# Nanobody substitutions against a Rhodomicrobium ParD antitoxin

The nanobody covered a helical surface where acidic side chains lay among aromatic and aliphatic ones. This surface belonged to the target, a ParD family antitoxin from a type II toxin-antitoxin system of Rhodomicrobium.

Target sequence: MSNTTRFSVSLNNDKGAALRALVESGVYPSLSSAFDSAVDHLLELERQRKAWWEEIARRCDEAEAHPERLLSLEEFVRGLEEQIEQDEAGMPA

Starting nanobody: QVQLQESGGGLVQPGGSLRLSCAASGSIASMGYMGWYRQPPGKQREWVATIWKRGGTIYADSVKGRFAISRDNAKNTVYLQMNDLKPEDTAVYYCNALDEDGLSWGQGTQVTVSS

Computed backbone of the complex, before any changes:
Amino acid sequence: MSNTTRFSVSLNNDKGAALRALVESGVYPSLSSAFDSAVDHLLELERQRKAWWEEIARRCDEAEAHPERLLSLEEFVRGLEEQIEQDEAGMPA
Amino acid sequence: QVQLQESGGGLVQPGGSLRLSCAASGSIASMGYMGWYRQPPGKQREWVATIWKRGGTIYADSVKGRFAISRDNAKNTVYLQMNDLKPEDTAVYYCNALDEDGLSWGQGTQVTVSS
């Protein structure tokens, strides 16, 4: 008995052609395996985004609860915003 | 990502008051913080005030005691009450917000303090 789920999807023509080319060239043995790999990457990206936000939120909560532990609250906010902007700039367009 | 729109800027005499508003396109209740920055003419943008998720506030030394940041979660709006305004407070004022989608900025509102 198969442990699989069946979807019916529509893709942009350029993406569809690229996927077929990857299968035809042997990069993936089948369209199903190409999608399985793509879903693994998607789930990993979502997990990384959640972990990123959980850490950022924890730092903000800690700064609010214990401002006496910081050398400068202005420097904390500025440094956090610089890190966030860096992280966002590293994401694909 | 949330969209932010500032309003309430204008021309005011020294010693006067203004109240800026920053309206968000979505809920502000879950944001890590919201804040105000300003960019004086010919200078770099500088931090003014921050309001944290649970209502804690912090201010730049130059505005402490004169400015007050507050929020109204029901209206999805953050405010900056500016009292005892001085010519050096002249700037474009921007709000920002941090949520799980990252950091968002408004378009800015001009505040001019002049005789």

All structures and effects described here came from computation, not experiment. Numbering is sequential along each chain, not by an antibody scheme, and residues are the nanobody's unless marked as the target's.

At the start, Y33 in CDR1, framework Y37 and N96 in CDR3 hydrogen-bonded to target E81. CDR2 met target D61, E64 and nearby nonpolar residues, while CDR3 lay against target W53, I56 and I84. Each step modified the parent, meaning the best design so far.

## Step 1: G32K, Y33R, E100D, G102M

With G32K, Y33R, E100D and G102M, predicted binding was much weaker. Y33 had contacted target C60 and E81, and E100 target W53, while the glycines only grazed the surface. The variant had no reliable pose, so loss of the tyrosine was just one possible cause.

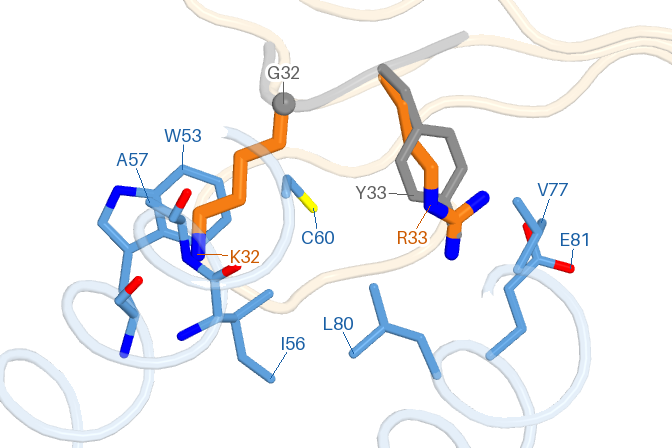
Y33R and G32K laid onto the parent's pose, with old side chains gray, new ones orange and target residues, including W53, C60 and E81, blue. Dashes in these pictures mark polar contacts in a single prediction; the discussion ignores those that don't recur across predictions.

## Step 2: Y33F, L103R

Y33F with L103R underperformed badly in silico. Phenylalanine lacks the hydroxyl that bonded to target E81, and arginine replaced a CDR3 leucine resting on target E81 and E85. Either could have mattered, but the variant could not be placed with confidence.

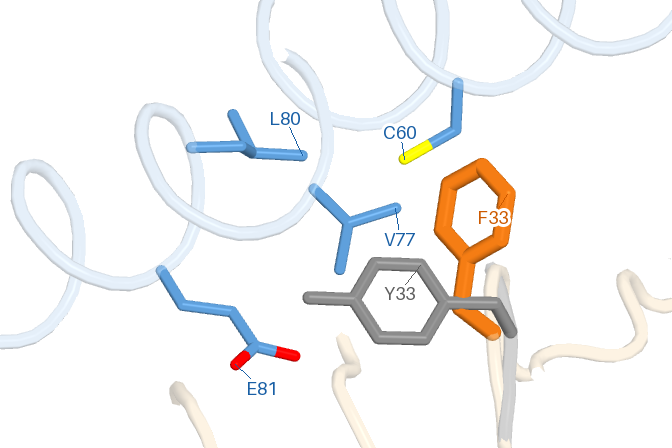
Y33F laid onto the parent's pose near target C60, V77 and E81.

## Step 3: W52I

The predicted effect of W52I was strongly negative. This CDR2 tryptophan had spanned target C60, A63, E64, F76 and V77. No dependable pose emerged, but a short, branched side chain probably could not stand in for the flat ring.

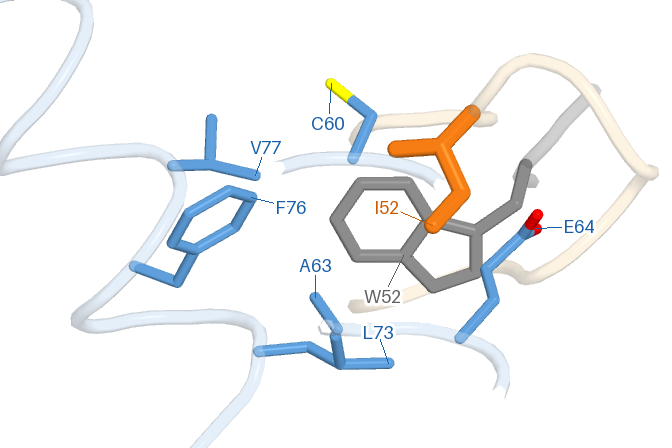
W52I beside target E64, F76 and V77.

## Step 4: E100L

E100L was expected to hurt binding. The glutamate, in CDR3, had leaned on target W53, and the leucine's placement was uncertain. Extra hydrophobicity beside that ring was apparently no benefit in itself.

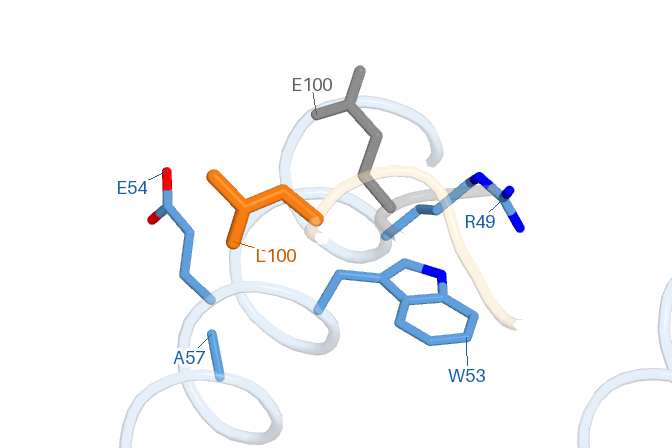
E100L near target R49 and W53.

## Step 5: D99S

The modelled interaction got stronger with D99S, and this variant became the parent. The CDR3 aspartate had only brushed target W53, and serine was similarly peripheral to target W52 and W53. The gains lay elsewhere: Y33 reached target V77, the nanobody's W52 reached target L73, and K53 formed a salt bridge with target D61. Removing a negative charge may have helped the nanobody settle against this acidic surface.

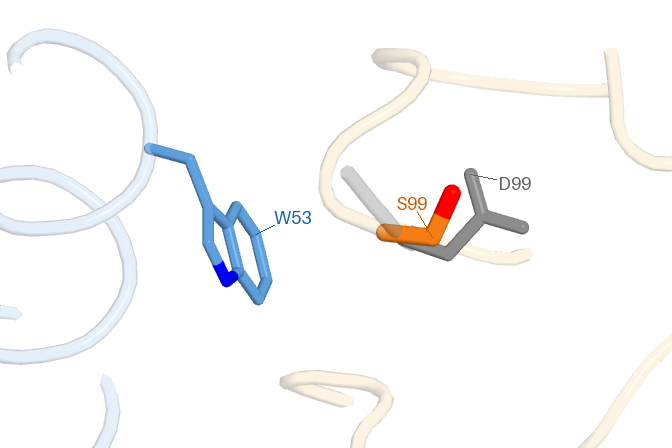
D99S beside target W53.

## Step 6: Y33S, I58V, L98P, L103A

Together, Y33S, I58V, L98P and L103A made predicted binding far weaker. Y33 had lain against target C60, V77 and E81, I58 against target L73, L98 against target W53, I56 and I84, and L103 against target E81 and E85. Trimming them all probably removed too much packing, though no trustworthy pose confirmed this.

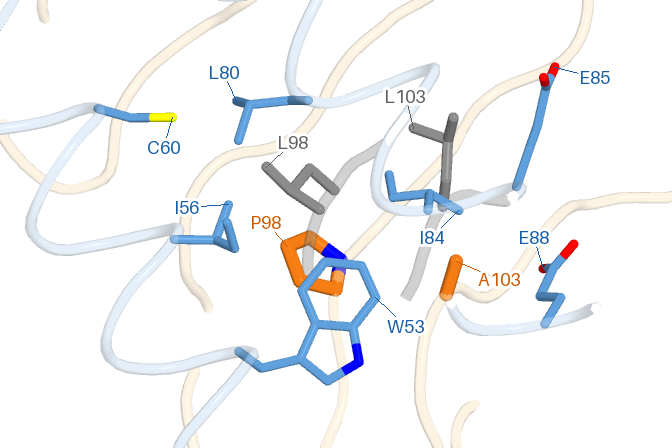
L98P and L103A near target W53, I56, I84 and E85.

## Step 7: R54I, L98W

R54I with L98W had a large negative predicted effect. Isoleucine could not keep the salt bridge from R54 in CDR2 to target D61, and tryptophan may have crowded the leucine's site by target I56 and I84. The new contacts could not be modelled reliably.

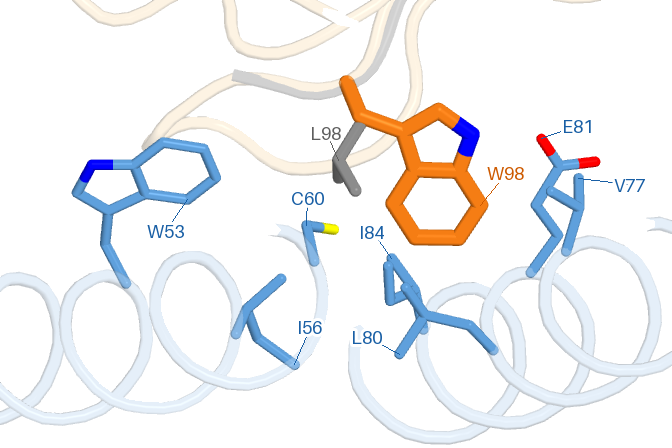
L98W laid onto the parent's pose among target W53, I56 and I84.

## Step 8: W52F, I58N

W52F with I58N outperformed the parent in silico, and both were kept. F52 still touched target E64, L73 and F76 but gave up target C60, A63 and V77, while N58 stayed against target L73. These contacts did not explain the gain, and neither substitution was tested alone. The contrast with W52I suggested that a ring mattered at position 52.

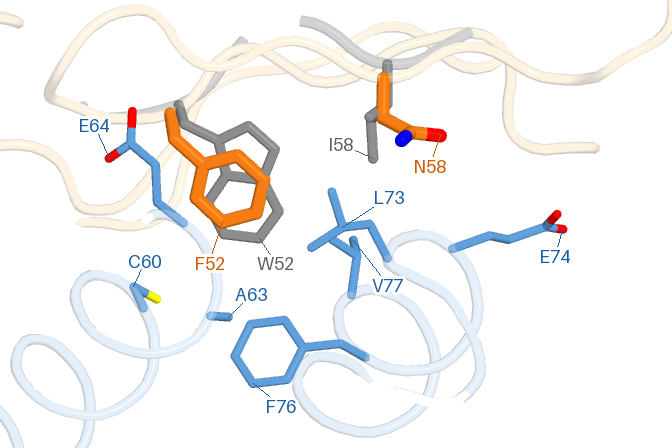
W52F and I58N near target E64, L73 and F76.

## Step 9: R54N

Predicted binding was weaker after R54N. Asparagine remained against target E64 but lost the backbone hydrogen bond to it, along with the salt bridge to target D61. Arginine's reach and positive charge likely suited this acidic patch.

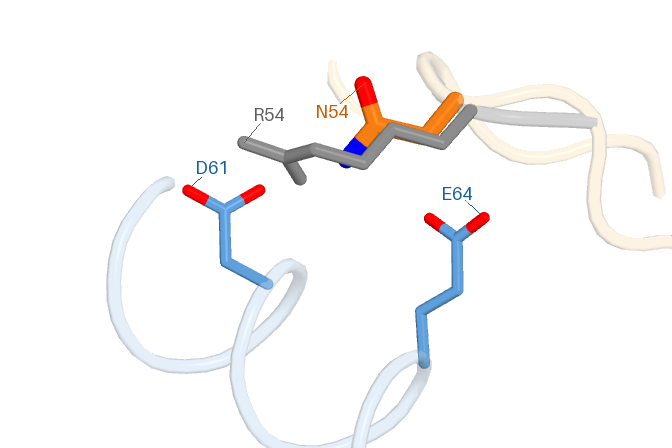
R54N beside target D61 and E64.

## Step 10: Y33W, L98M

Y33W with L98M was expected to hurt considerably. Both positions kept their contacts, including the hydrogen bond to target E81, and W33 added target L80 while M98 added target W52. Y37 and F52 also gained packing, so the contacts left the decline unexplained.

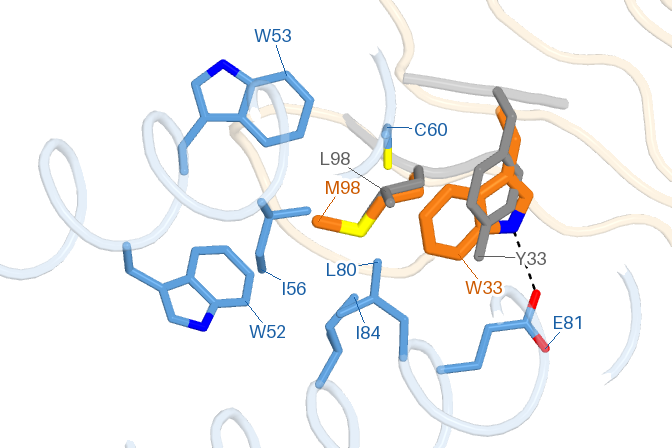
Y33W and L98M among target W52, W53, L80 and E81.

## Step 11: M31F, G32A, E100P, D101Y

The predicted effect of M31F, G32A, E100P and D101Y was positive, and all passed into the parent. In CDR1, F31 skimmed target W53 where methionine had made no lasting contact, and A32 sat against target W53 and C60, which glycine had only grazed. P100 kept the glutamate's contact with target W53 and its backbone hydrogen bond to target R49. Y101 rested on target R49, which aspartate had scarcely reached.

The added packing, perhaps with a stiffer CDR3, may have outweighed the loss of the K53 salt bridge to target D61 and of L98's contact with target W53. No single substitution could be credited.

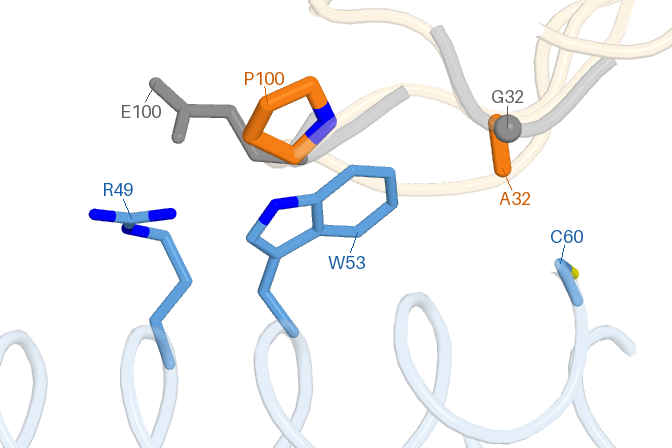
E100P and G32A near target R49, W53 and C60.

## Step 12: F31A, R54Y, G56R, L98E

F31A, R54Y, G56R and L98E greatly weakened the modelled interaction, and no credible pose was found. R54Y removed the charge paired with target D61, and L98E put a carboxylate where leucine had met nonpolar target I56, L80 and I84. Both were plausible causes, as was disturbing the backbone bond from G56 to target E64.

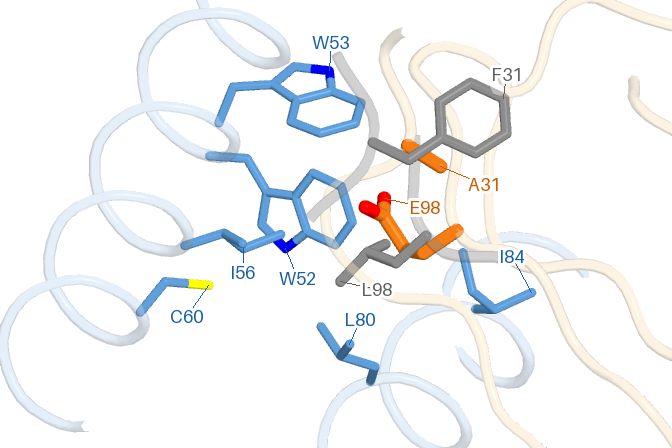
L98E and F31A near target W53, I56, L80 and I84.

## Step 13: G55R, L98R

In silico, G55R with L98R underperformed by a wide margin. R55 kept the backbone bond to target E64. R98 formed salt bridges with target E81 and E88 and touched target W53 and I84, but left target I56 and L80. N96 also lost its bond to target E81, and L103 its contact with target E85. The new charge pairs apparently did not repay these losses.

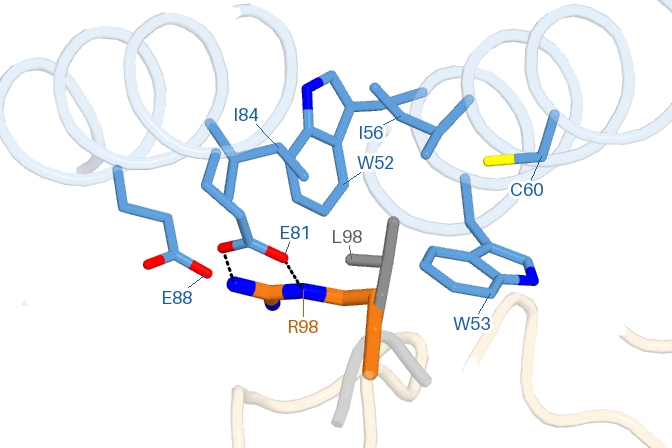
L98R among target W53, E81, I84 and E88.

## Step 14: L103Y

L103Y had a negative predicted effect. Tyrosine stayed against target E81, hydrogen-bonded to its backbone and exchanged target E85 for target I84. Leucine may have fitted this helix better, though the contacts gave no clear reason.

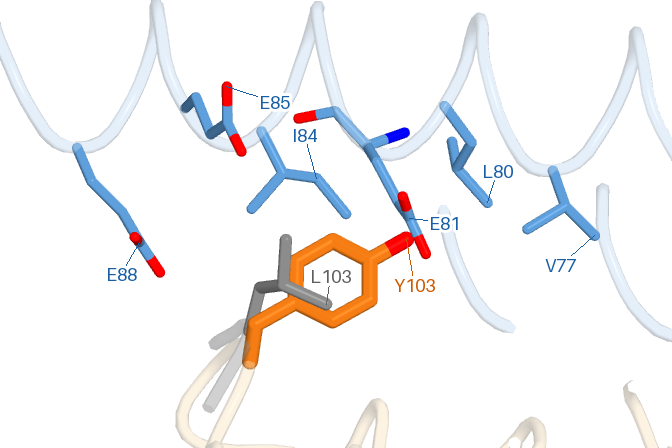
L103Y beside target E81, I84 and E85.

## Step 15: F31W, F52Y, G55A, P100D

Combining F31W, F52Y, G55A and P100D left predicted binding much weaker. Y52 kept target E64 but lost target L73 and V77. The other substituted positions held their contacts, and K53 regained its bridge to target D61. A hydroxyl may have suited the nonpolar patch poorly, but F52Y was not tested alone.

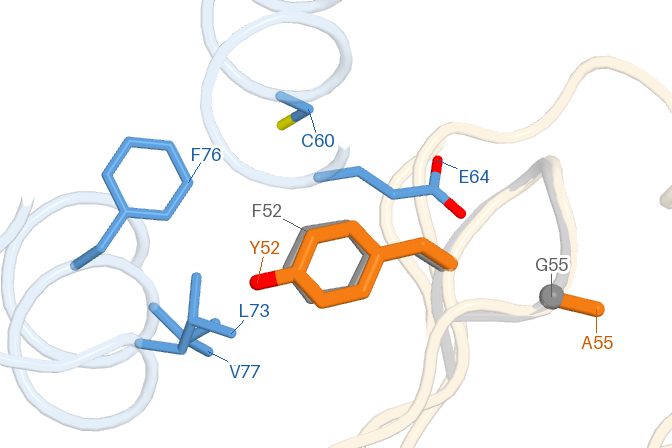
F52Y and G55A near target E64, L73 and V77.

## Step 16: F52L, G55R, L98K, P100S

F52L, G55R, L98K and P100S were expected to hurt severely. They removed the ring facing target L73 and V77, brought charge to the site by target I56, L80 and I84, and altered residues whose backbones had bonded to target E64 and R49. The pose was too uncertain to show which mattered.

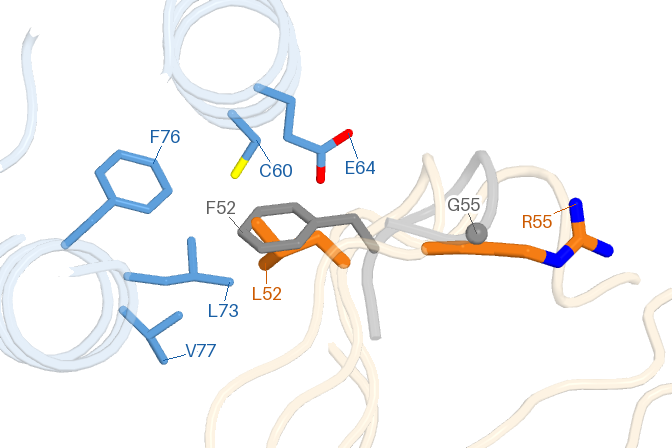
F52L and G55R near target E64, L73 and V77.

## The resulting design

The best design came from step 11 and carried M31F, G32A, W52F, I58N, D99S, E100P and D101Y. It far outperformed the start in silico, and its interface was predicted with moderate confidence.

Final nanobody: QVQLQESGGGLVQPGGSLRLSCAASGSIASFAYMGWYRQPPGKQREWVATIFKRGGTNYADSVKGRFAISRDNAKNTVYLQMNDLKPEDTAVYYCNALSPYGLSWGQGTQVTVSS

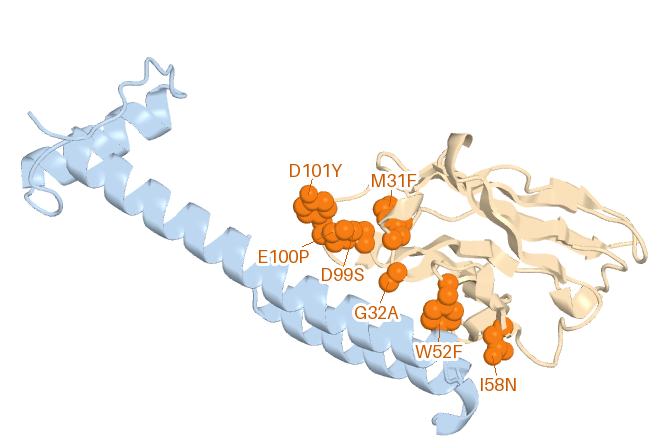
The final complex, with the target pale blue, the nanobody pale orange and side chains that differ from the start as orange spheres.

## What this target wants from a binder

The predictions favored keeping Y33, which joined Y37 and N96 in hydrogen bonding to target E81. In CDR2, they favored phenylalanine or tryptophan at 52 against target L73 and V77, and arginine at 54 opposite target D61, with the backbone of 54 to 56 bonded to target E64. In CDR3, they favored leucine at 98 for target I56, L80 and I84, leucine at 103 for target E81 and E85, and serine over aspartate at 99. F31, A32, P100 and Y101 were favored as a group around target R49 and W53.

Isoleucine at 52, asparagine at 54, leucine at 100 and tyrosine at 103 each weakened predicted binding. Every variant that replaced Y33 or L98 also fared much worse, though always alongside other substitutions. Extra contacts or salt bridges did not by themselves signal a better design.